Interviewer: The target is the circadian clock oscillator protein KaiA from Cyanophyceae: MGQACSISPDSVSPDLVSPDSVSPDLALPASVPLDSVDTQIPHKSLVAQQMRLAEKLKERLGYLGIYYKRSSKNFLRYMSLPQRQELLQQLKADYREIILSYFSQESGLNQKIDNFVNIAFFADVPIAQIVEIHMGLMDEFSKQLKLEGRSDEILQDYRLTLIDTIAHLCEMYRRSIPREPISKDQ

The starting design is a 70-residue minibinder: QKFSFTAEELIEALLEMLRIGLGGGVNSDDEELVKALRDYLEAALSGDYEAAKKAFEKFAREARRFVKSQ

Structure prediction before any mutation:
Amino acid sequence: MGQACSISPDSVSPDLVSPDSVSPDLALPASVPLDSVDTQIPHKSLVAQQMRLAEKLKERLGYLGIYYKRSSKNFLRYMSLPQRQELLQQLKADYREIILSYFSQESGLNQKIDNFVNIAFFADVPIAQIVEIHMGLMDEFSKQLKLEGRSDEILQDYRLTLIDTIAHLCEMYRRSIPREPISKDQ
Amino acid sequence: QKFSFTAEELIEALLEMLRIGLGGGVNSDDEELVKALRDYLEAALSGDYEAAKKAFEKFAREARRFVKSQ
Repeated sequence: MGQACSISPDSVSPDLVSPDSVSPDLALPASVPLDSVDTQIPHKSLVAQQMRLAEKLKERLGYLGIYYKRSSKNFLRYMSLPQRQELLQQLKADYREIILSYFSQESGLNQKIDNFVNIAFFADVPIAQIVEIHMGLMDEFSKQLKLEGRSDEILQDYRLTLIDTIAHLCEMYRRSIPREPISKDQ
Repeated sequence: QKFSFTAEELIEALLEMLRIGLGGGVNSDDEELVKALRDYLEAALSGDYEAAKKAFEKFAREARRFVKSQ
């Protein structure tokens, strides 16, 4: 009987949907009974975990470029205006592909999100800029739908795509990059 | 490797990464952006569709303000 998905059979990967690459569910946790949320006062435990995460990230920020091999010369804020515009256009194009494939069940969606997030992470693109890219595309799609005489209410569903993409980026910051061992010496 | 989150852990991780992406400092404009994301995530997780819609619109406005201030 479990307090509902509180301790999902977590260790068994019950979905085999990669939770870290798809968060279909900000909605799924919404079905969790409030009782299970109250059991551990998660906000206090989460605050302590968040502070430890923040401290670990600050420790790694002392070698941030070293740990993830990010070079600050590649950061968006240090690019020339033409380079910045080119990167933002590429990010917009890549995000458009994520949007177009998000609900189509196409294979390769996770790779598109990973590619987008890798580019954003290594260029230190602010999350607020990603939100602006999303909103600009939603505005473009709304105009197209209106020209076709269609409602644009369906565009609300793409808020899930934005959060999933942001969650993917947060996962990159939170865990070591799995492709290569991380060297503290760099 | 297992990558599970509770809803609260995801919310707090997203909020902390947002703060880091804003440069680590916090001011009233930055706090409004962070609060707006929290309000959206909480409404979405509770299934309150109208509250989530309204909160997301505020989050998007705060994100635009942040980008313009850069």

Designer: Every structure and binding effect here is computed, not measured.

Interviewer: What does L14K/F56H do to the binder?

Designer: Predicted binding is sharply reduced, and the starting design remains the reference. L14 rests on the target's I166, A167 and C170, and F56 on its M135, R159 and L162. The mutant has no reliable placement, probably because these largely nonpolar patches poorly accommodate charged or polar groups.

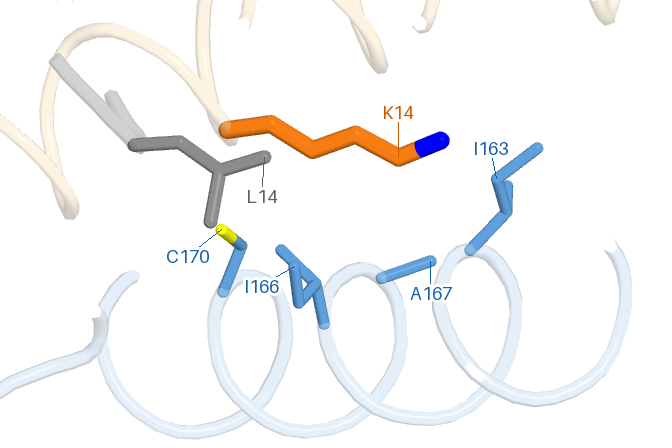
L14K near the target's I163, I166, A167 and C170, with the old side chain gray, the new one orange and target residues blue. The close-ups each come from a single predicted structure, whose polar contacts are dashed; the description keeps to bonds found in a majority of the models.

Interviewer: And L10I/V67L?

Designer: The modelled interaction gets stronger, making this the reference. Neither residue at 10 holds a steady contact, while L67, on helix 3, meets the target's A128, Q129 and E132 as valine does. The binder shifts, bringing its F5 against KaiA's L61 and its F56 against H134. That reseating may explain the gain.

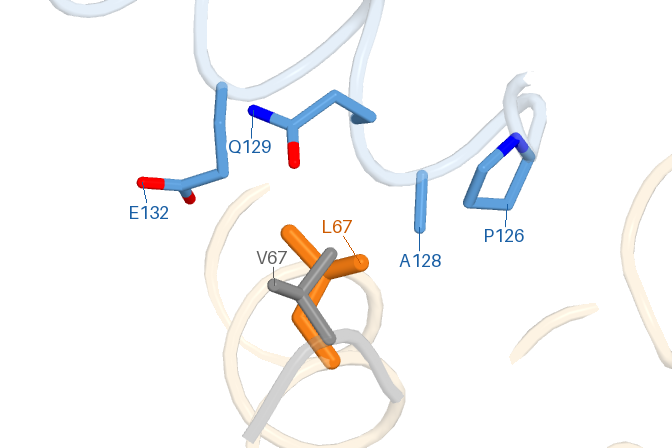
V67L with the target's P126, A128, Q129 and E132.

Interviewer: What about M17G, in helix 1?

Designer: Predicted affinity is higher, so it carries forward. Methionine lies against the target's C170, E171 and R174, whereas glycine only grazes that area. The binder moves again: its A13 reaches KaiA's R174 and its L45 reaches L53 and A54, though F56 loses the target's H134. Removing the side chain plausibly lets the helix settle closer.

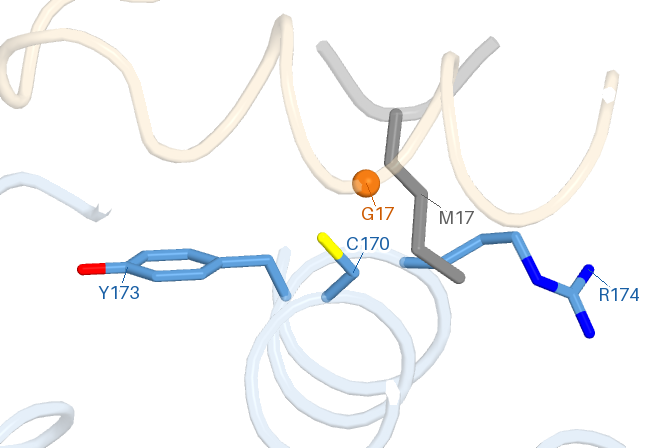
M17G near the target's C170, Y173 and R174, with the old binder laid onto the new pose.

Interviewer: How does I10M/F56Y compare?

Designer: Predicted binding is greatly reduced, and the reference stays. I10 now covers the target's L57, K58 and L61; methionine meets A54 and L57 instead. Y56 adds a hydrogen bond to KaiA's H134, but the binder's L45 loses its hold on the target's L53, A54 and L57. The lost nonpolar packing may outweigh the added bonding.

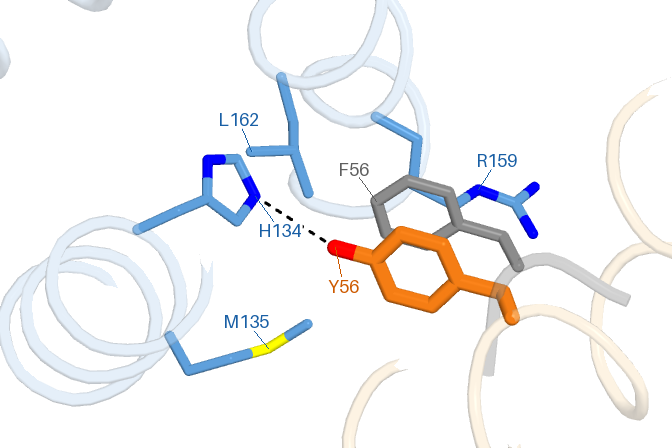
F56Y with the target's H134, M135, R159 and L162.

Interviewer: Next is L14I/G21A/A44T/F66W.

Designer: Predicted binding is improved, and this becomes the reference. I14 keeps the target's A167 and trades L57 for C170. A21 and T44 replace glancing contacts with firmer ones, on KaiA's Y173 and I163 respectively, and W66 spans its P126 as well as A128. The binder's Y40 also gains a hydrogen bond to the target's R159 backbone. Fuller packing seems to help, though no substitution can be credited alone.

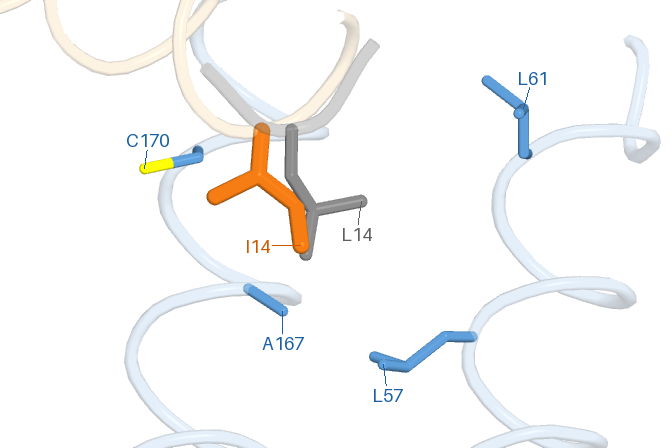
L14I with the target's L57, L61, A167 and C170.

Interviewer: What happens with L15I?

Designer: Predicted affinity is about the same, so it is not kept. Neither side chain, on helix 1, engages KaiA consistently.

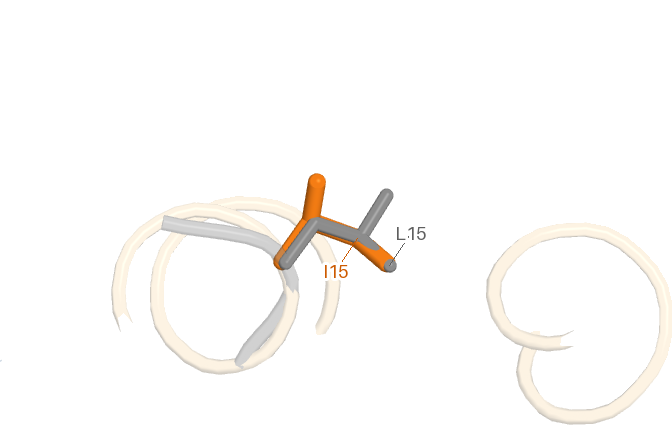
L15I, with no target residue close enough to draw.

Interviewer: And F3H/G17F/L18F/L67A?

Designer: The modelled interaction gets much weaker, with no dependable pose, and the reference holds. In it, F3 touches the target's G62, L18 its I127, and L67 its A128, Q129 and E132. Phenylalanine at 17 may crowd the surface around KaiA's C170, where removing methionine helps, but the other substitutions could contribute.

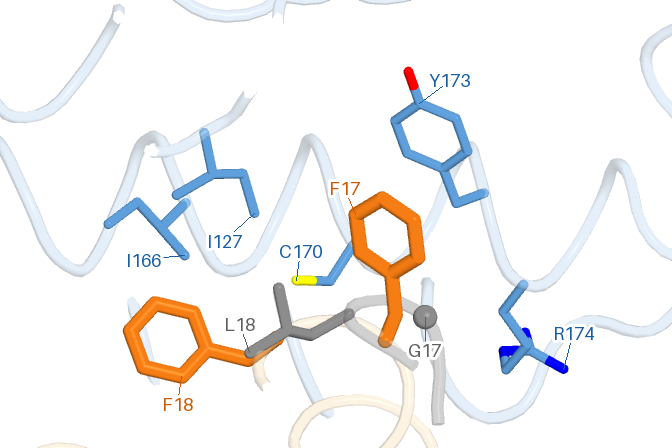
G17F and L18F with the target's I127, I166, C170, Y173 and R174.

Interviewer: What comes of F5V/G17T/T44W/A63W?

Designer: Predicted affinity is far lower, so it is set aside. The reference has F5 on the target's L61 and G62, G17 skimming C170, T44 on I163, and A63 on A128 and V131. The mutant cannot be placed with confidence. Enlarging small interface residues, especially to tryptophan, probably holds the helices off KaiA.

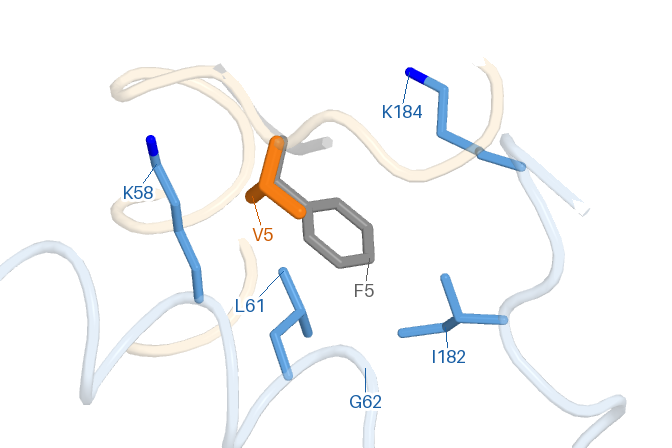
F5V near the target's K58, L61, G62, I182 and K184, with the mutant laid onto the reference pose.

Interviewer: How about Y40F/K53Q/F56Y/A60G?

Designer: Predicted binding is essentially unchanged, as is the reference. F40 loses the bond to the target's R159 backbone but keeps its packing, and G60 loosens the contact with KaiA's M135. Meanwhile Q53 hydrogen-bonds to the target's R159, and Y56 to its H134. Gains and losses may cancel. Tyrosine at 56 is tolerated here, so it need not be what hurts I10M/F56Y.

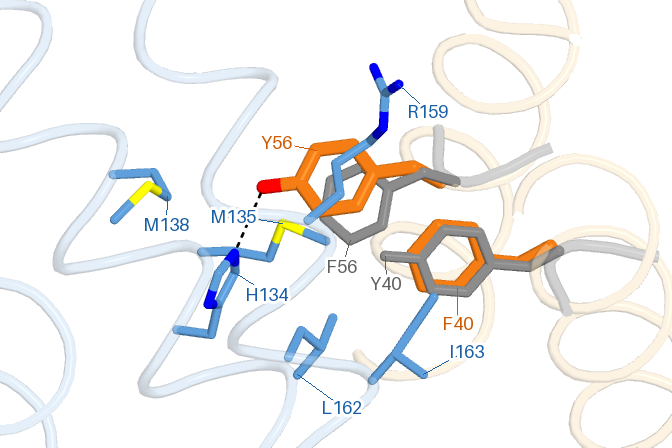
F56Y and Y40F with the target's H134, M135, M138, R159, L162 and I163.

Interviewer: And A21I/Y40W/F59L/W66Y?

Designer: Predicted binding is heavily reduced, and the mutant is dropped. I21 and Y66 keep their partners. W40 adds the target's L162 but lacks the backbone bond, and L59 retains KaiA's V131 while losing I166. The binder shifts, and its F3 and F5 leave the target's G62. More bulk at 21 and 40, with less at 59, may spoil the fit.

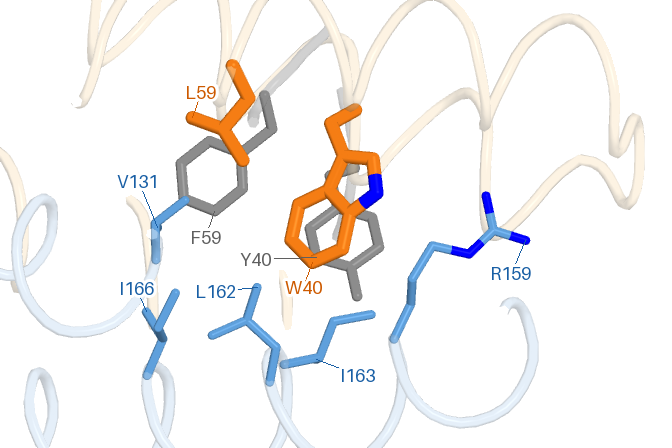
Y40W and F59L with the target's V131, R159, L162, I163 and I166.

Interviewer: What does V26P do?

Designer: The modelled interaction holds about steady, and valine stays. Neither residue at this loop position has a lasting target contact. The binder's E16 loses its salt bridges to KaiA's R174 and R179, suggesting they matter little.

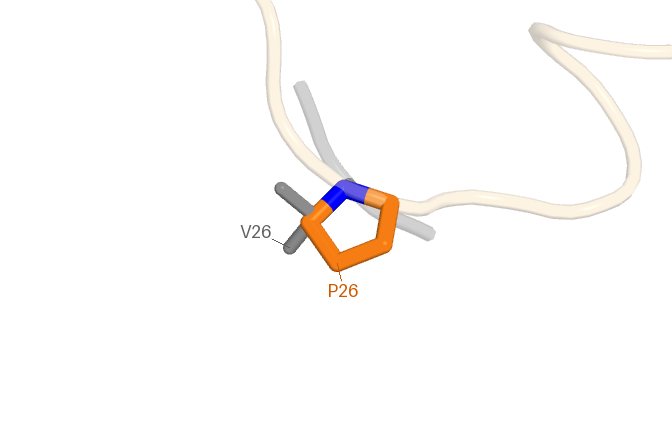
V26P, with no target residue near enough to show.

Interviewer: What about T6E/E9R?

Designer: Predicted affinity barely moves, so the reference stands. E6 forms a salt bridge with the target's K58 where threonine has no steady partner, and R9 leans on its L61, which glutamate only brushes. The binder's F3 and F5 lose their contacts, perhaps offsetting those additions.

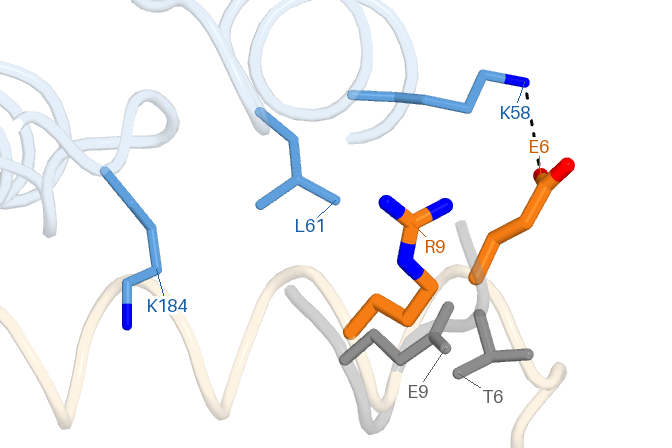
E9R and T6E with the target's K58, L61 and K184.

Interviewer: And F3L/F5A/V26M/W66Y?

Designer: Predicted binding is again about unchanged, and nothing carries forward. L3 and A5 give up the contacts around the target's G62, M26 stays uninvolved, and Y66 keeps KaiA's A128 but loses P126. The binder's T6, I10 and L67 pick up the target's K58, L61 and P126 respectively, so neighbors apparently compensate.

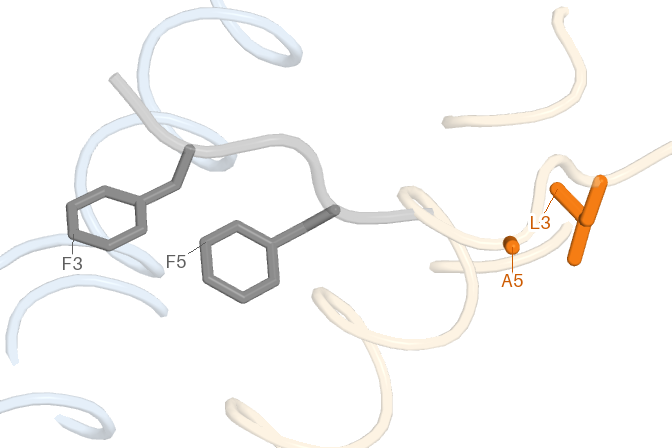
F5A and F3L, with the old binder laid onto the new pose and no target residue close enough to draw.

Interviewer: How does I14W/E16Q/I20Y/A63F fare?

Designer: The modelled interaction gets far weaker, the placement becomes uncertain, and the reference is retained. Q16 removes the charge paired with the target's R174 and R179, and Y20 replaces an isoleucine lying on its Y173 and I177. Crowding seems the likelier cause: large rings arrive at 14, facing KaiA's A167 and C170, and at 63, facing its A128 and V131.

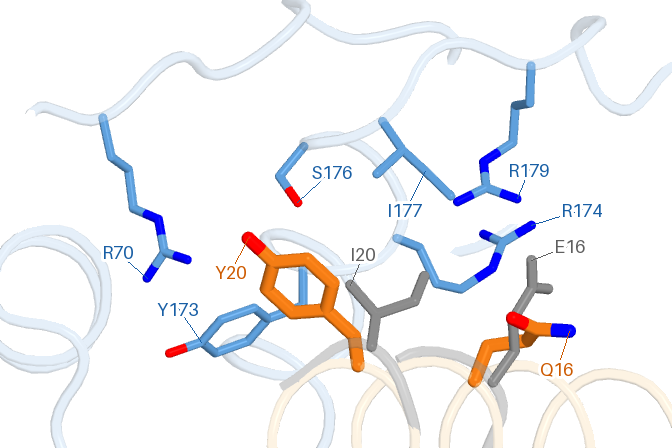
I20Y and E16Q near the target's R70, Y173, R174, S176, I177 and R179, with the mutant laid onto the reference pose.

Interviewer: What about E9R/Y40F?

Designer: Predicted affinity is roughly level, so the reference stays. R9 merely grazes the target's L61, much like glutamate. F40 still lies against KaiA's R159 and I163 without the hydrogen bond, suggesting the ring matters more than the hydroxyl.

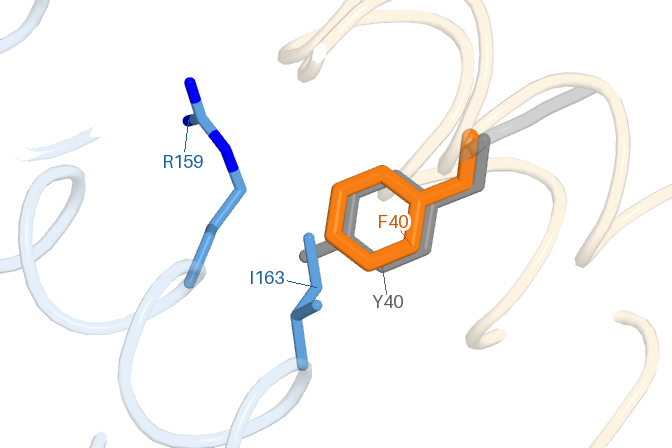
Y40F with the target's R159 and I163.

Interviewer: Which design is best overall?

Designer: The one carrying L10I/L14I/M17G/G21A/A44T/F66W/V67L, with a confidently modelled interface and far higher predicted affinity than the start: QKFSFTAEEIIEAILEGLRIALGGGVNSDDEELVKALRDYLEATLSGDYEAAKKAFEKFAREARRWLKSQ

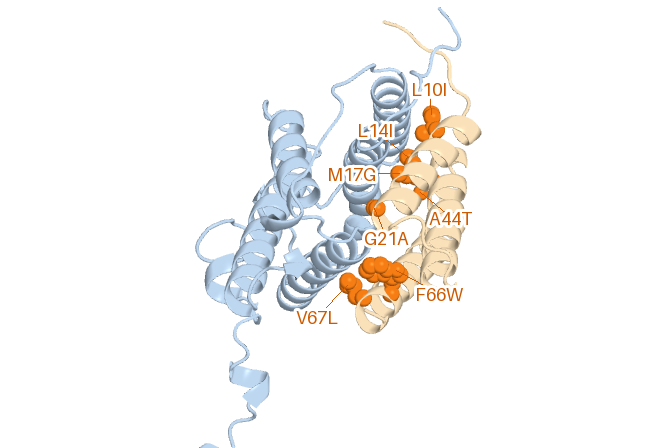
The whole final complex, with the target pale blue, the binder pale orange and side chains that differ from the start as orange spheres.

Interviewer: What does KaiA want from a binder?

Designer: The predictions favor close, mostly nonpolar packing. On helix 1, that means isoleucine at 10 against the target's L57 and K58, isoleucine at 14 against its A167 and C170, and little bulk at 17 and 21. Glycine at 17 is the only gain traced to a single substitution.

On helix 2, they favor tyrosine or phenylalanine at 40 and threonine at 44, over KaiA's I163. Helix 3 suits aromatics at 56 and 59, against the target's M135 and V131 respectively, with alanine at 63, then an aromatic at 66 and leucine at 67 around its A128.

Extra hydrogen bonds and salt bridges bring no clear predicted gain, and the binder's N-terminal loop looks adaptable. The predictions argue against charge at 14 and large rings at 14, 17, 44 or 63, although each appears only alongside other substitutions.